Scientist: The target is antibiotic biosynthesis monooxygenase from Erwiniaceae: MSDKSIMVVATFAAATGKGNELYDVLNRCVAPSRLEEGNVHYDLYRSVENSDLFLFHETWKSADAIELHESQPHFQALLAGVKDLLAAPPVITKM

The starting nanobody, numbered sequentially along its chain, is: QVQLQESGGGLVQAGGSLRLSCAASGNTYGLYLMGWYRQAPGKEREFVAAILGEDITFYADSVKGRFTISRDNAKNTVYLQMNSLKPEDTAVYYCASGFLAYWGQGTQVTVSS

Colleague: All the structures and outcomes we discuss are computed, and none is measured.

Scientist: What does A101W do in the binder's CDR3?

Colleague: It is predicted to be advantageous. Alanine has no lasting contact with the target, whereas tryptophan lies against T93 and K94 on a target strand. The large ring probably reaches a surface that a methyl group cannot. This mutant becomes the parent, on which further mutations are made and against which they are judged.

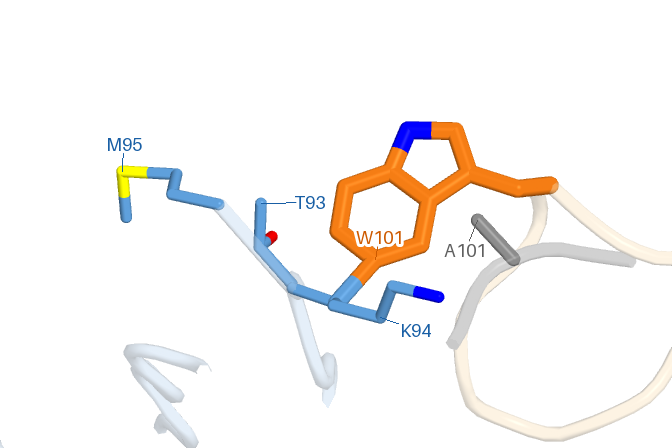
A101W beside target T93, K94 and M95, with the old side chain gray, the new one orange and target residues blue. Throughout, dashed lines are the polar contacts of just the one model drawn; a bond that most other predictions lack is treated as absent in the text.

Scientist: How about L52R, in CDR2?

Colleague: That mutant is expected to be a much weaker binder. Leucine rests against target L79 and P90, both nonpolar. With arginine, no reliable complex is predicted, so there are no new contacts to interpret. A long, charged side chain may simply not suit this hydrophobic spot. L52 stays.

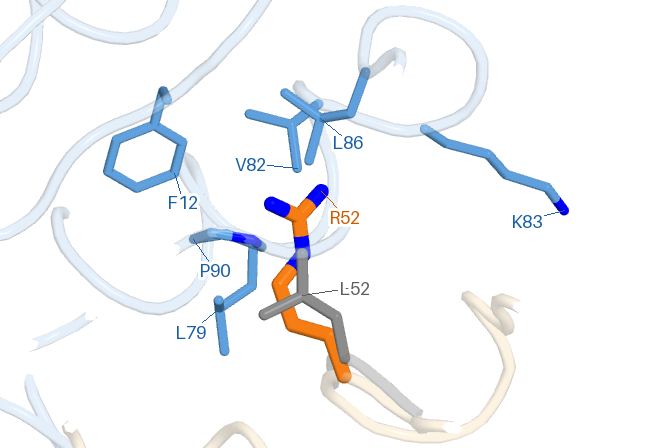
L52R laid onto the parent's pose, with target F12, L79, V82, K83, L86 and P90.

Scientist: What happens with G98K in CDR3?

Colleague: It is predicted to be highly advantageous. Glycine only grazes target I92, while lysine forms a salt bridge with E70 on a target helix. CDR1 adjusts too: binder N27 meets target E67, and binder Y29 trades target A63, I66 and a hydrogen bond to K94 for E70 and S71. The charge pair is a likely source of the gain, though the rearrangement may contribute. The parent now carries A101W/G98K.

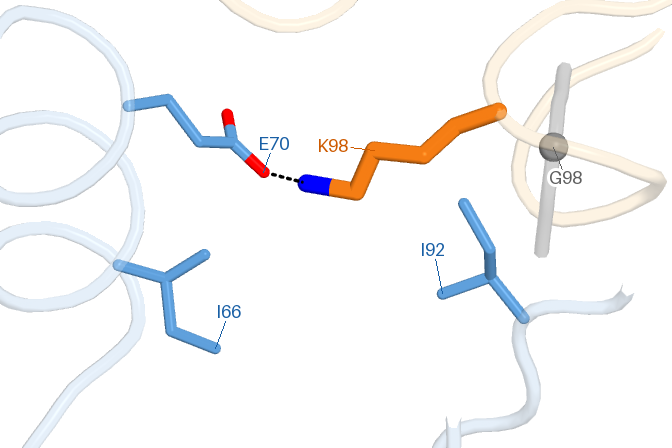
G98K with target I66, E70 and I92.

Scientist: And a small polar residue in CDR3, with W101S?

Colleague: That is predicted to be severely damaging. In this parent, tryptophan covers target V8, I92, T93 and K94 and donates a hydrogen bond to the I92 backbone. Serine maintains none of this. Among other shifts, binder K98 loses its salt bridge to target E70, which suggests that the effect spreads along the loop. W101 is kept.

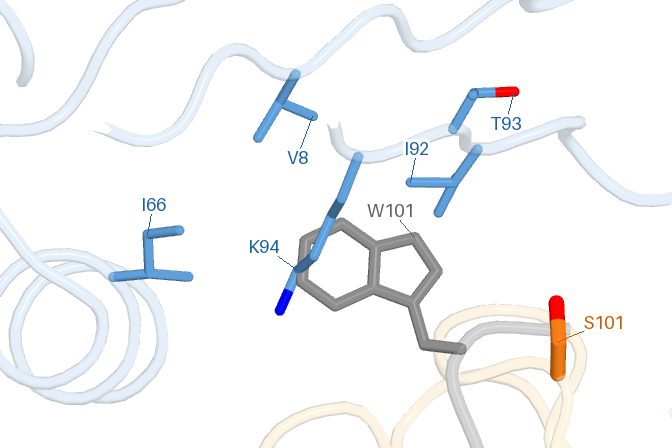
W101S with target V8, I66, I92, T93 and K94.

Scientist: F58L swaps one hydrophobic CDR2 residue for another. How does it fare?

Colleague: It is expected to be a far weaker binder, so F58 remains. Phenylalanine spans L86, A87, A88 and P89 in a target loop, but leucine reaches only A88 and P89. Farther away, binder W101 loses its hydrogen bond and binder F99 leaves target I92. The broad ring may help seat the whole nanobody.

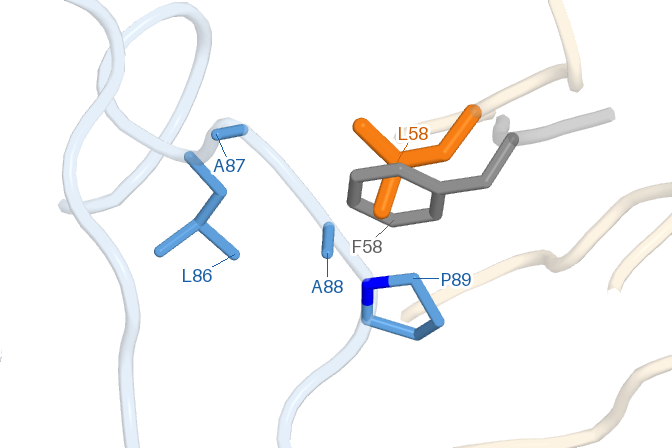
F58L beside target L86, A87, A88 and P89.

Scientist: What about K98H in CDR3?

Colleague: It is predicted to be very damaging. The salt bridge to target E70 disappears, and histidine only brushes that residue and target I92. Being shorter than lysine and mostly uncharged at neutral pH, it is presumably a poor partner for the glutamate. The parent keeps K98.

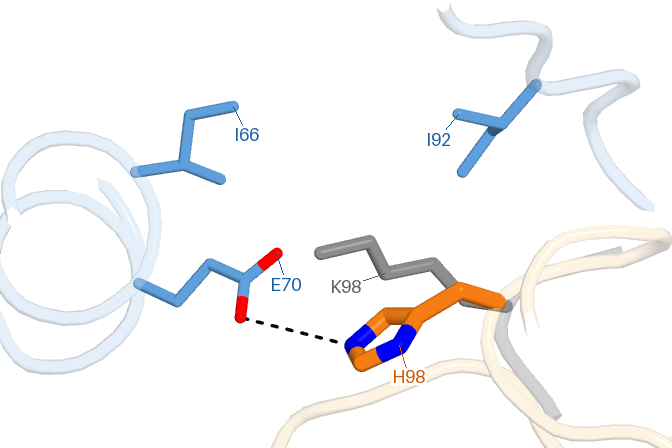
K98H with target I66, E70 and I92.

Scientist: What if I56G removes a CDR2 side chain?

Colleague: The mutant is expected to be a weaker binder and is set aside. Isoleucine leans on target V82 and K83 at the end of a helix, while glycine makes no persistent contact. The cost could come from that lost packing, from a more flexible backbone, or from both.

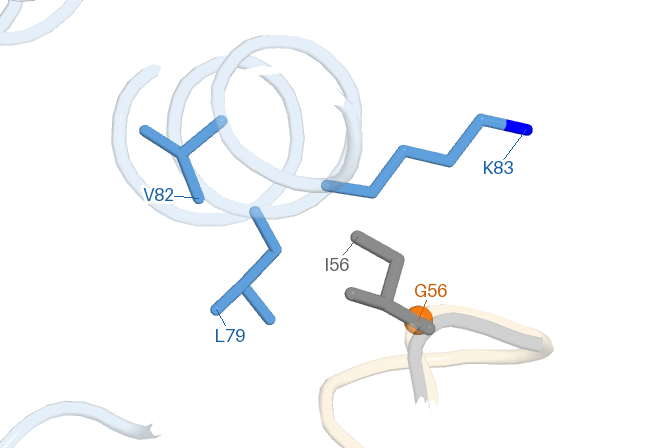
I56G near target L79, V82 and K83.

Scientist: W101E puts an acid in CDR3, near target K94. What is the outcome?

Colleague: It is predicted to be strongly damaging. Glutamate makes only glancing contact with that lysine and forms no salt bridge. The ring's packing across the target strands is gone, as is its backbone hydrogen bond. A nearby opposite charge apparently cannot replace them, and the parent stands.

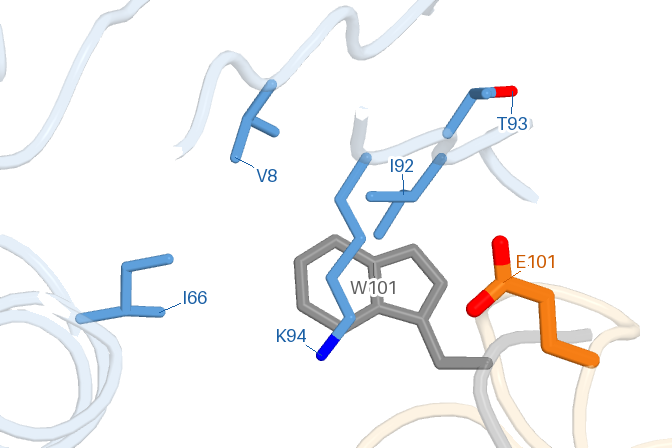
W101E alongside target V8, I66, I92, T93 and K94.

Scientist: And a hydrophobic residue there, W101I?

Colleague: This is also expected to be a much weaker binder. Isoleucine still touches target I92 and K94, but it misses V8 and T93, and its side chain cannot donate a hydrogen bond. Binder F99 also exchanges target I92 for P89. Hydrophobicity alone seems insufficient, so tryptophan stays.

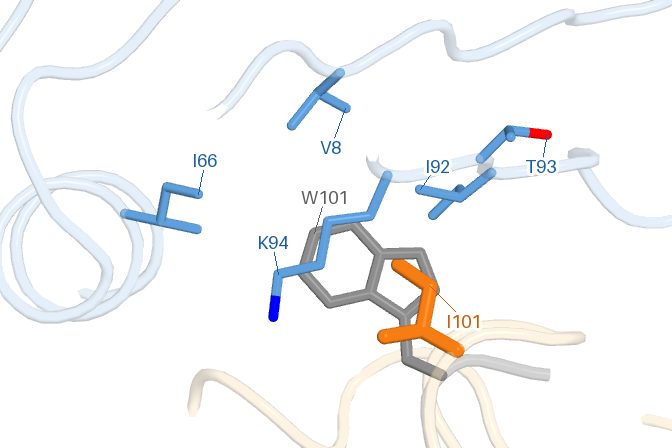
W101I with target V8, I66, I92, T93 and K94.

Scientist: Over in CDR1, what does G30R do?

Colleague: It is predicted to be damaging. Arginine lies against target E70, which glycine hardly reaches, but other contacts go: binder N27 with target E67, binder Y29 with target E70, and binder F99 with target I92. The added bulk may displace its neighbours at a glutamate that already has a partner. G30 is retained.

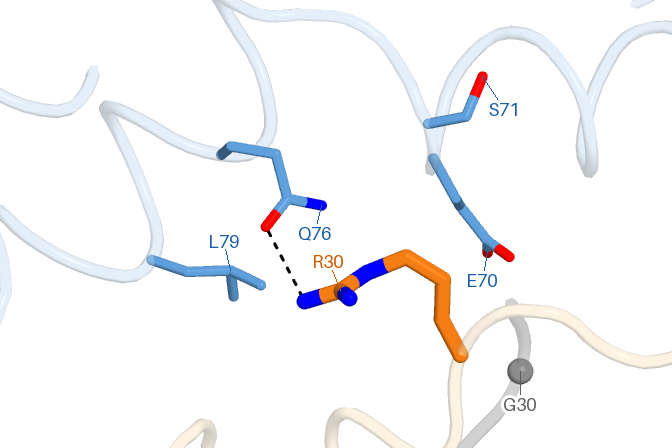
G30R with the parent laid onto the mutant's pose, showing target E70, S71, Q76 and L79.

Scientist: How does I56T in CDR2 compare with the parent?

Colleague: It is predicted to be tolerated, with no clear change either way. Threonine gives up the packing against target V82 and K83, keeping just a faint touch on K83. That packing therefore seems dispensable, and glycine's penalty may owe more to flexibility, since threonine shares isoleucine's branching near the backbone. Without a gain, the parent is unchanged.

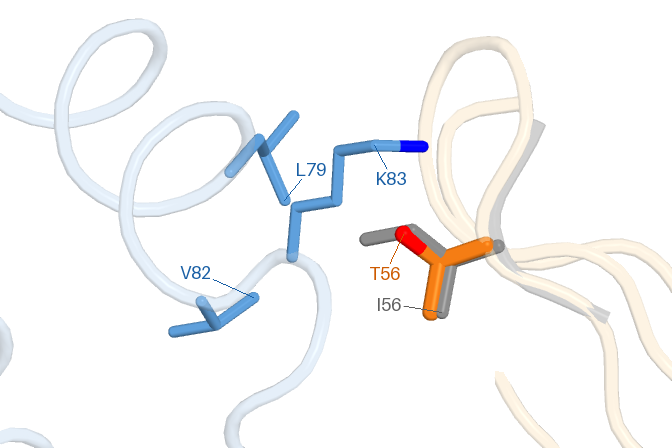
I56T near target L79, V82 and K83.

Scientist: What about W101L in CDR3?

Colleague: That is predicted to be highly damaging and is not carried forward. Of tryptophan's partners on the target, leucine retains only K94, losing V8, T93 and I92 along with the hydrogen bond. Like isoleucine, it probably lacks the reach and flat face to cover these strands.

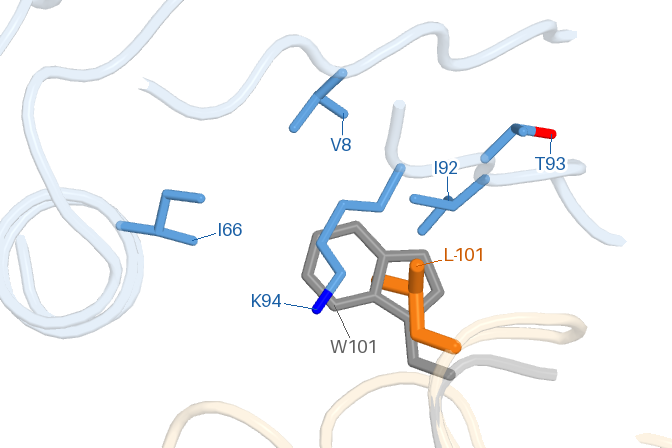
W101L beside target V8, I66, I92, T93 and K94.

Scientist: And I56R in CDR2?

Colleague: This mutant is expected to be a stronger binder. Arginine loses isoleucine's contact with target V82 but still lies along K83, and it adds hydrogen bonds to the target backbone at K83 and L86. Carbonyl oxygens are often exposed where a helix ends, so a long hydrogen bond donor plausibly suits the site. The parent becomes A101W/G98K/I56R.

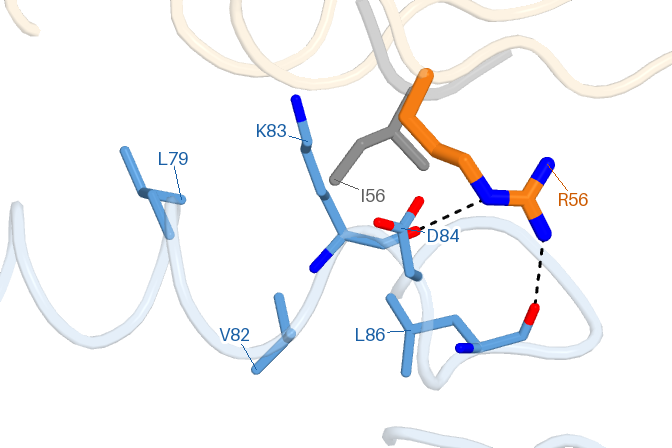
I56R with target L79, V82, K83, D84 and L86.

Scientist: What is the effect of Y29S in CDR1?

Colleague: It is predicted to be damaging. Tyrosine sits against target E70 and S71, whereas serine only skims E67 and E70. Some contacts appear elsewhere, including a hydrogen bond from binder Y32 to target E70. However, binder Q1 and W101 lose their hydrogen bonds to target E67 and I92, respectively. The tyrosine ring may steady the nanobody against the helix, and it stays.

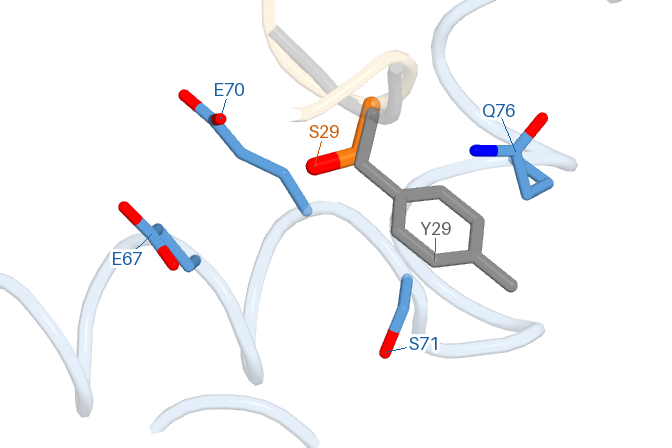
Y29S with target E67, E70, S71 and Q76.

Scientist: W101F changes the aromatic ring in CDR3. How does that come out?

Colleague: It is expected to be a weaker binder. In the current parent, tryptophan contacts target V8, I66, I92 and K94. Phenylalanine keeps a similar footprint, with target T93 in place of I66, but has no ring NH to bond to the I92 backbone. The penalty is milder than those of the nonaromatic replacements in the previous parent, suggesting that a ring supplies part of what is needed. W101 is kept.

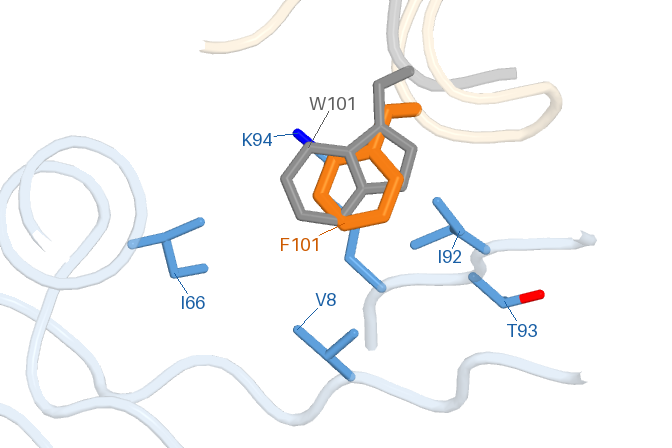
W101F alongside target V8, I66, I92, T93 and K94.

Scientist: What if W101A restores the starting residue, now that K98 and R56 are present?

Colleague: That is predicted to be severely damaging. Alanine scarcely reaches target I92, and the broad packing and hydrogen bond both vanish. The other two mutations evidently do not make tryptophan redundant, so the parent holds.

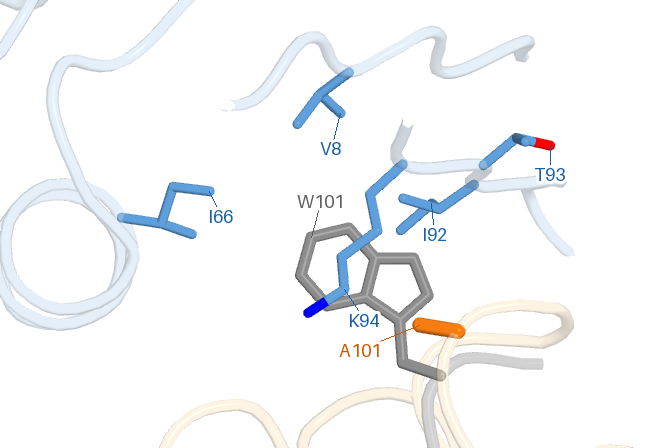
W101A with target V8, I66, I92, T93 and K94.

Scientist: How about L52T in CDR2?

Colleague: It is expected to be a far weaker binder. Leucine touches target P90 in the parent, and the mutant yields no trustworthy bound arrangement, so contacts cannot explain the size of the loss. Since both a larger charged residue and a smaller polar one fare badly, I infer that this position favors leucine's nonpolar shape.

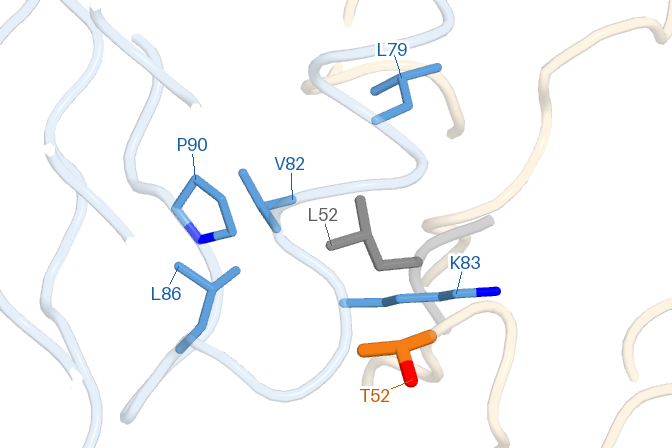
L52T near target L79, V82, K83, L86 and P90.

Scientist: Which design is best overall?

Colleague: The one carrying I56R/G98K/A101W. It has a confidently modelled interface and is expected to be a much stronger binder than the starting nanobody. Its sequence is: QVQLQESGGGLVQAGGSLRLSCAASGNTYGLYLMGWYRQAPGKEREFVAAILGEDRTFYADSVKGRFTISRDNAKNTVYLQMNSLKPEDTAVYYCASKFLWYWGQGTQVTVSS

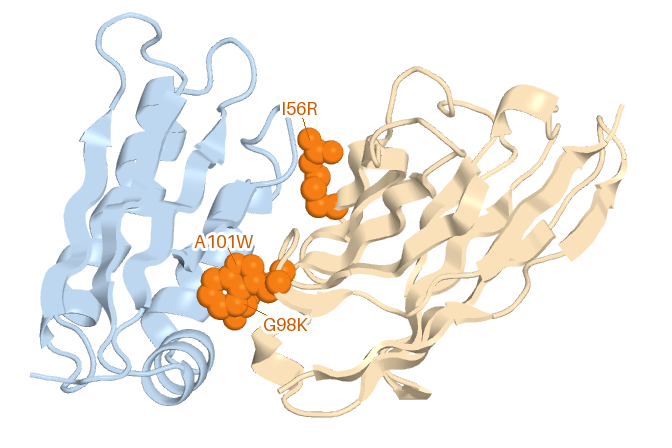
The whole final complex, with the target pale blue, the binder pale orange and the side chains of I56R/G98K/A101W as orange spheres.

Scientist: So what does this target want from a binder?

Colleague: On the target's strands, the predictions favor tryptophan at binder position 101, with a broad ring over target V8, I92 and K94 and a hydrogen bond to the I92 backbone. Binder F99 sits nearby on target V91 and I92. At the helix bearing target E70, they favor a long, positive side chain at binder position 98, with tyrosine at 29 and glycine at 30.

Along the target loop from L86 to P90, they favor the nonpolar packing of binder L52 and F58, while arginine at binder position 56 reaches the backbone of target K83 and L86. Binder Y32, L33, F47 and A50 add packing, and binder D55 forms a salt bridge with target K83, but no mutant tests these or F99.

The predictions argue against shrinking the binder's aromatic residues at 29, 58 and 101, putting polar or charged residues at 52, or using glycine at 56 or histidine at 98. Added positive charge is favored only in particular places: it is predicted to help at 56 and 98, where it finds a salt bridge or backbone hydrogen bonds, and to hurt at 30 and 52.